# Side-chain changes in a minibinder against a DinB-like protein

The target was a DinB-like domain-containing protein from Actinomycetota.

Target sequence: MTHEVIDAYKVSGDRFVSIARASSDADMAKVPAENEWNGAFIVHHMADFEIHFAHRILRLLTEENPEIAGYSEDPYPGNLNYAARDWKTSVQLIEATRKTITDVLSRVDEASLSRPGVHSERGAIKLQDIVKSAANHINAHADQLEAALNS

Starting binder sequence: MSLSQFSSAREAYDYLGKLPPYKPLRALRRLRGQITPEQRAMFDELAERLRAKFPDNFDAHVYP

All structures were computed models, and the outcomes drawn from them were predictions rather than measurements.

## The fourth helix and the flanking salt bridges

The first design carried Arg32Tyr+His61Ser. In the starting binder, Arg32 of the second helix formed a salt bridge with target Glu121, and His61 of the fourth helix lay against target His137. The pair ranked far worse, and no reliable binding pose emerged. Loss of the charge pair, the ring contact or both could have been responsible.

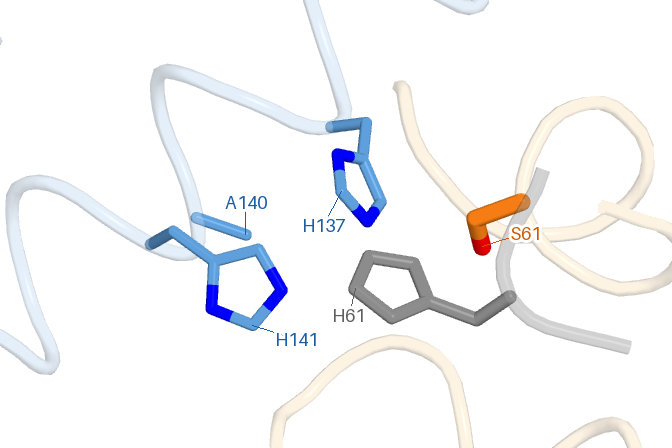
His61Ser beside target His137, Ala140 and His141, with the old side chain in gray, the new one in orange and target residues in blue. In every panel, a dashed line is a polar contact in that particular model; the text goes by what most predictions agree on, which may be fewer bonds.

Asp59Gln+His61Lys altered the binder aspartate that touched and paired with target Arg122, along with the histidine against target His137. The predicted effect was strongly negative, leaving the binder's placement uncertain. Removing an acid and adding a lysine near a target arginine may have been electrostatically unfavorable, although neither change was isolated.

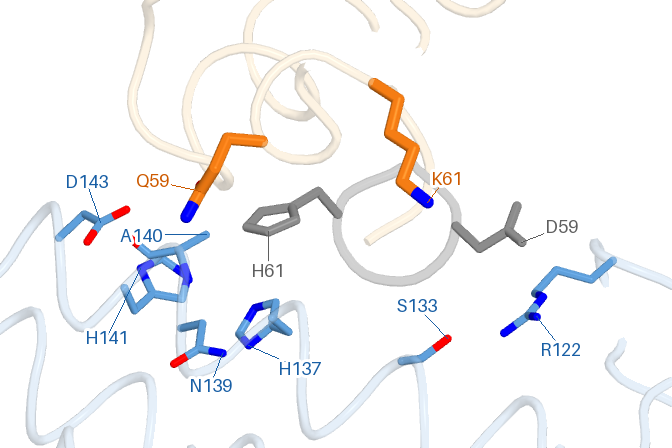
His61Lys and Asp59Gln, laid onto the earlier design's pose, near target Arg122, His137, Ala140 and His141.

Asn57Arg replaced a fourth-helix residue that rested on target Asn136. This design ranked far below the start and could not be docked with confidence. A site occupied by a compact, neutral amide probably accommodated a long, charged side chain poorly.

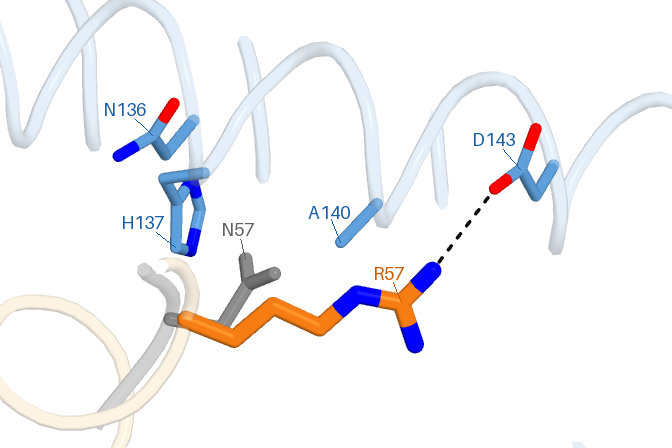
Asn57Arg with target Asn136, His137, Ala140 and Asp143.

Lys18Ala shortened a binder loop residue that had no persistent contact with the target. The change was predicted to be harmless but brought no gain, so it was not kept. Alanine also stayed clear of the target, suggesting that the lysine contributed little.

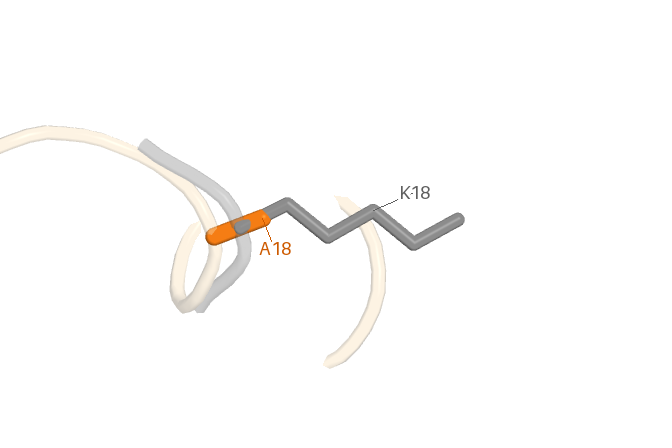
Lys18Ala, with no target residue close enough to be drawn.

Ala60Leu enlarged a fourth-helix side chain that sat against target Phe49 and His137. It was predicted to be very harmful, and the complex lost its well-defined arrangement. The alanine methyl group likely fitted closely against these rings, so that leucine's bulk cost more than its added hydrophobic surface could repay.

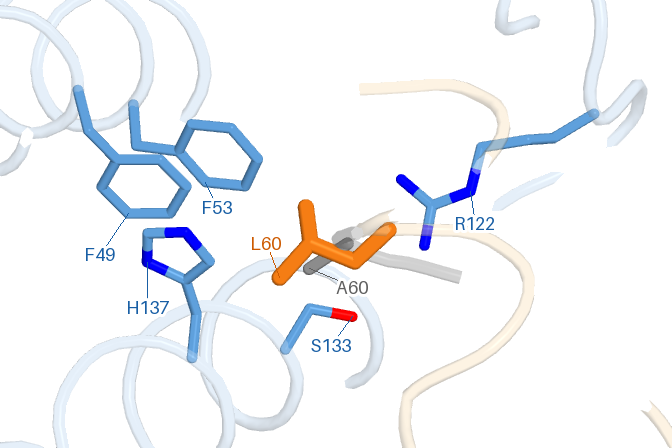
Ala60Leu among target Phe49, Phe53, Arg122, Ser133 and His137.

## The C-terminus, position 57 and the periphery

Arg32Leu+Pro64Ala combined a change at the partner of target Glu121 with one at the binder's C-terminus. There, Pro64 lay against target Tyr71, while its backbone hydrogen-bonded to target Arg56, His119 and the main chain of Tyr71. The design ranked much worse and had no dependable pose. Leucine could not form the salt bridge, and alanine lacked proline's constraining ring, but their shares of the loss could not be separated.

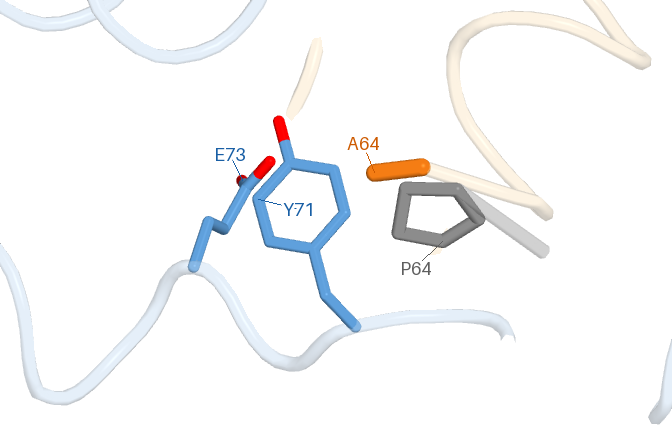
Pro64Ala next to target Tyr71 and Glu73.

Arg40Gln removed a charge from the binder's third helix, at a position without stable target contacts. The predicted effect was negative, and the binding mode became uncertain. Interface contacts did not explain this result.

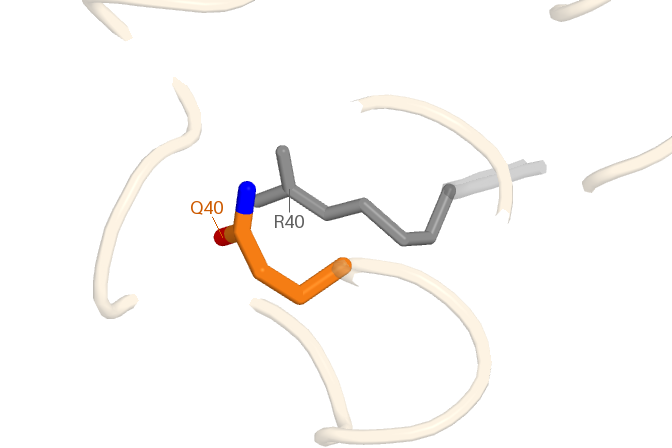
Arg40Gln, with no target residue within drawing distance.

Asn57Gly deleted the binder side chain that met target Asn136. It ranked worse than the start, again without a trustworthy pose. Glycine offers no side-chain contact and tends to destabilize helices, and either property may have mattered.

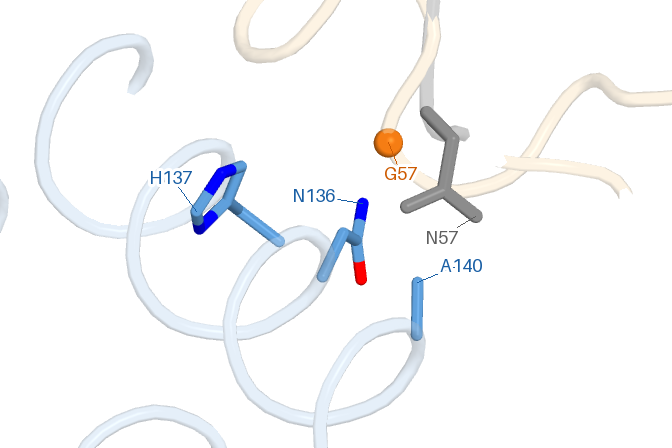
Asn57Gly near target Asn136, His137 and Ala140.

Leu19His exchanged an aliphatic residue for a polar ring in a binder loop, where the leucine had no lasting target contact. This ranked better and became the working design. His19 did not engage the target either, so any benefit was presumably indirect, perhaps through the loop's conformation.

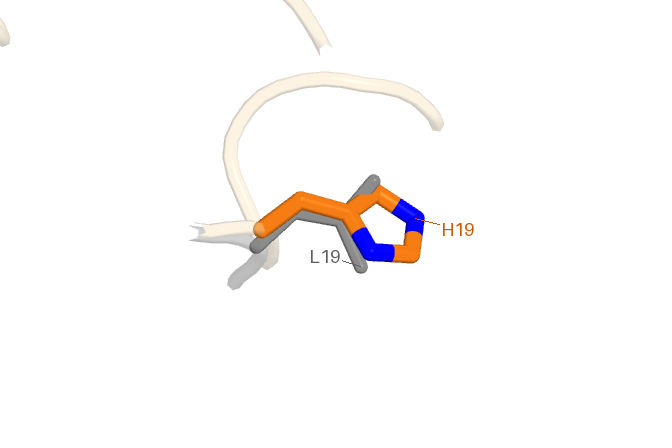
Leu19His, with no target residue near enough to show.

Pro64Phe, made on the His19 background, replaced the terminal proline that lay on target Tyr71 and hydrogen-bonded through its backbone. The ranking fell sharply, and the binder could no longer be placed reliably. An aromatic ring was evidently no substitute for proline, whose compact shape and restricted backbone may have aligned the terminus with its partners.

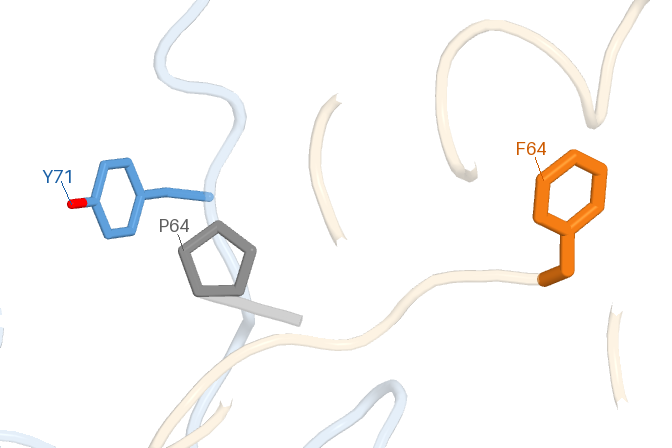
Pro64Phe, laid onto the earlier design's pose, beside target Tyr71.

## The target helix around His137 and an outlying binder loop

His61Phe changed the fourth-helix ring that contacted target His137. It was predicted to be helpful and joined His19 in the working design. Phe61 retained the His137 contact and also reached target Ala140 and His141. The slightly larger, nonpolar ring probably covered this stretch of the target helix more completely, as histidine rings and an alanine methyl group can both offer packing surface to an aromatic side chain.

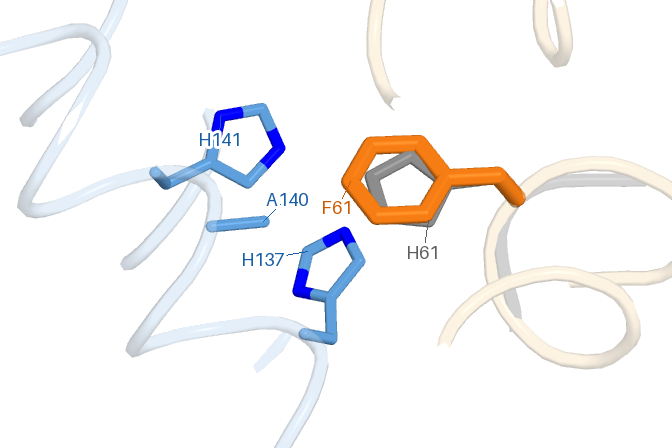
His61Phe with target His137, Ala140 and His141.

Ile35Val trimmed a binder loop residue that made no sustained contact with the target. The ranking was essentially unchanged, and Ile35 was retained. Valine likewise had no target partner. Elsewhere, binder Arg30 gained a packing contact with target Asp74, without evident benefit.

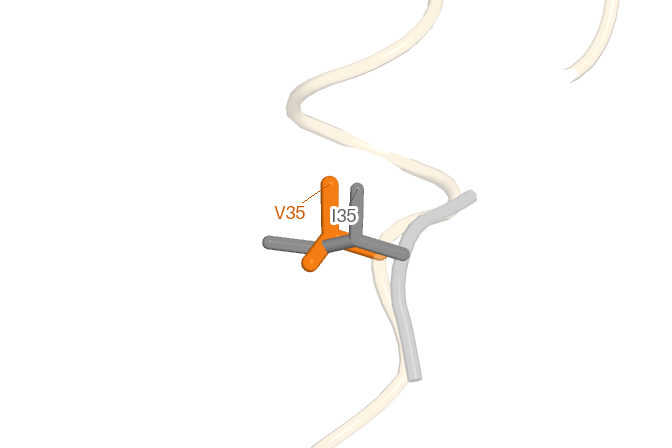
Ile35Val, with no target residue in drawing range.

Asn57Met replaced an asparagine that, in the working design, only grazed target Asn136, His137 and Ala140. The predicted effect was large and negative. Methionine settled against target Ala140, while the neighboring binder Asp56 lost its packing against target Asn136. Together with the arginine and glycine results, this suggested that position 57 suited a short polar side chain, even when its contacts looked slight.

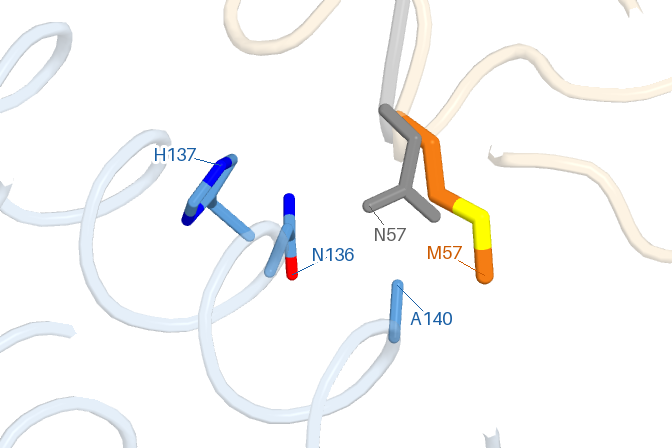
Asn57Met alongside target Asn136, His137 and Ala140.

Phe61Leu substituted a branched aliphatic group for the binder ring spanning target His137, Ala140 and His141. The design ranked far worse, and Phe61 stayed. Leucine kept only the His137 contact. Hydrophobicity alone thus seemed insufficient, and the reach and flat face of the phenyl ring were the likelier sources of its advantage.

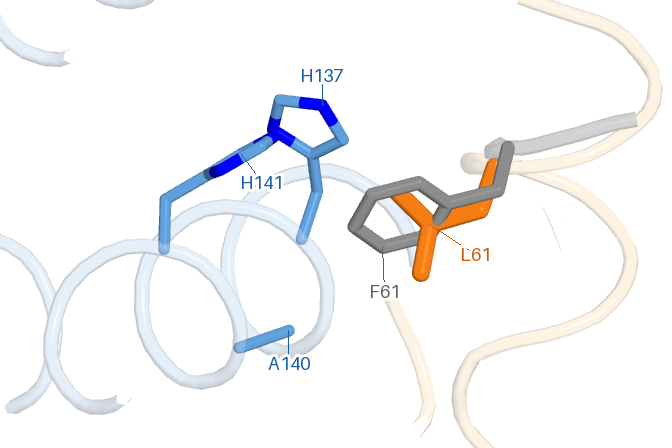
Phe61Leu with target His137, Ala140 and His141.

## The C-terminal site and the first two binder helices

Arg32Gln+Pro64Arg changed both the arginine bridged to target Glu121 and the proline that engaged target Tyr71 and His119. The combination ranked worse than the working design. Gln32 had no stable partner, whereas Arg64 lay against target Phe49, Tyr71 and His137, formed a salt bridge with Glu73, and hydrogen-bonded to His137 and, through its backbone, to Arg56 and His119.

However, the main-chain bond to target Tyr71 disappeared. So did the salt bridge from binder Arg29 to target Asp74, the packing of binder Asp56 against target Asn136, and the backbone bond from binder Tyr63 to target His119. The new contacts apparently did not offset these scattered losses, though neither change could be blamed alone.

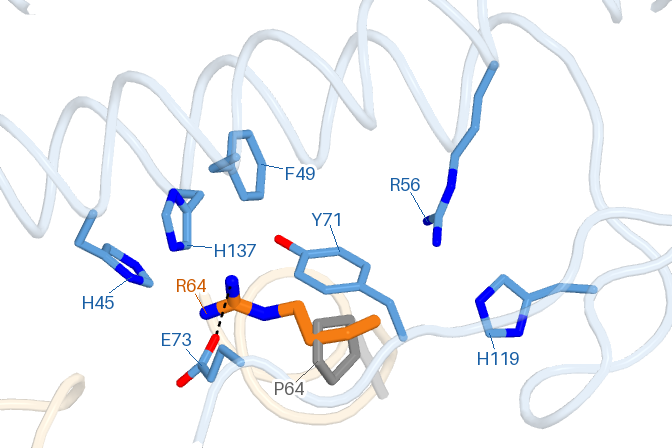
Pro64Arg among target Phe49, Arg56, Tyr71, Glu73, His119 and His137.

Tyr22Phe removed the hydroxyl group from a second-helix residue that leaned on target Gln144. It was predicted to be harmful and was not carried forward. Phenylalanine preserved the Gln144 contact, so the contacts gave no explanation. The hydroxyl may have suited the polar surroundings better than a bare ring.

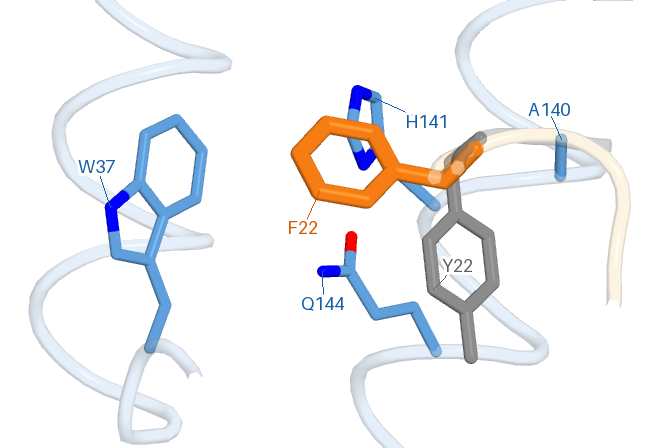
Tyr22Phe near target Trp37, Ala140, His141 and Gln144.

Arg10Glu+Pro24Ala altered residues in the binder's first and second helices, neither of which consistently touched the target. The predicted effect was positive, and both changes were adopted. The new residues also lacked stable target contacts. Alanine may have favored the second helix, or the charge reversal may have improved the binder's electrostatic balance, but neither change was examined alone.

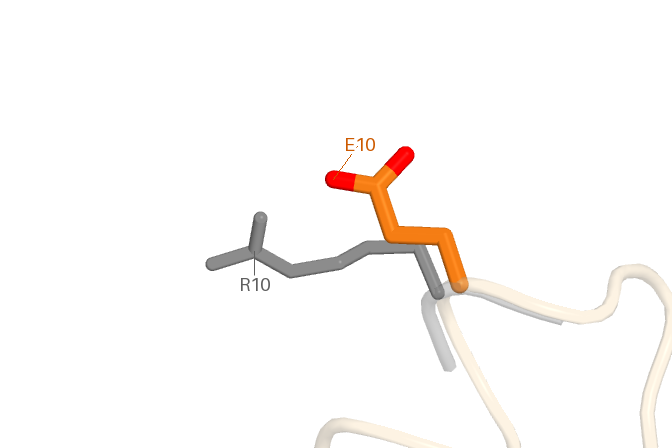
Arg10Glu, with no target residue close enough to appear.

## The interface as a whole

The best design carried Arg10Glu+Leu19His+Pro24Ala+His61Phe. It ranked far better than the starting binder, and its interface was predicted with confidence.

Final binder sequence: MSLSQFSSAEEAYDYLGKHPPYKALRALRRLRGQITPEQRAMFDELAERLRAKFPDNFDAFVYP

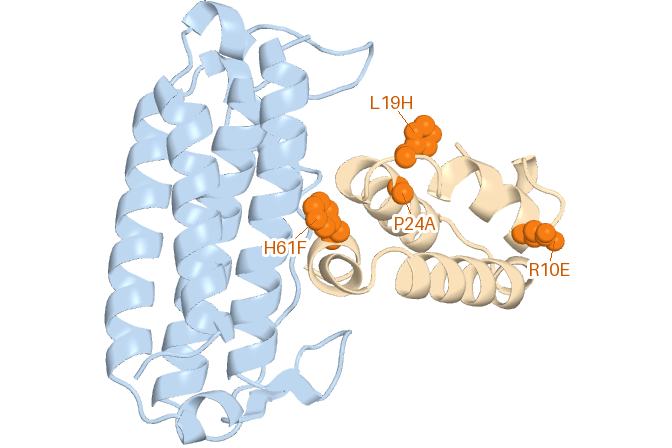
The whole final complex, with the target in pale blue, the binder in pale orange and side chains that differ from the start as orange spheres.

The predictions favored a closely fitted fourth helix in the binder. Position 60 suited a small alanine against target Phe49 and His137, and position 61 suited a phenyl ring across target His137, Ala140 and His141. Asparagine was preferred at position 57, where it hydrogen-bonded to the backbone of target Asn136 in the final model, beside the contact made by binder Asp56. Tyrosine was preferred to phenylalanine at position 22, against target Gln144. At the C-terminus, the favored arrangement placed Pro64 on target Tyr71 and Tyr63 against target Glu121 and Arg122, with both backbones bonded to target His119.

Complementary charges surrounded these contacts. Binder Lys23 paired with target Glu36, and binder Arg26, Arg29 and Arg30 met the acidic target loop at Glu73 and Asp74, with Arg26 also resting on target Trp37. Binder Arg32 and Asp59 paired with target Glu121 and Arg122, respectively. Every design lacking either of these last bridges ranked worse, although each also carried a second change.

The predictions disfavored extra bulk at position 60, long side chains or glycine at 57, leucine in place of the ring at 61, and replacement of the terminal proline. New contacts did not help when established ones were lost with them. Away from the interface, the models favored keeping Arg40 and adopting His19 and the Glu10 and Ala24 pair, probably for their effects on the binder itself.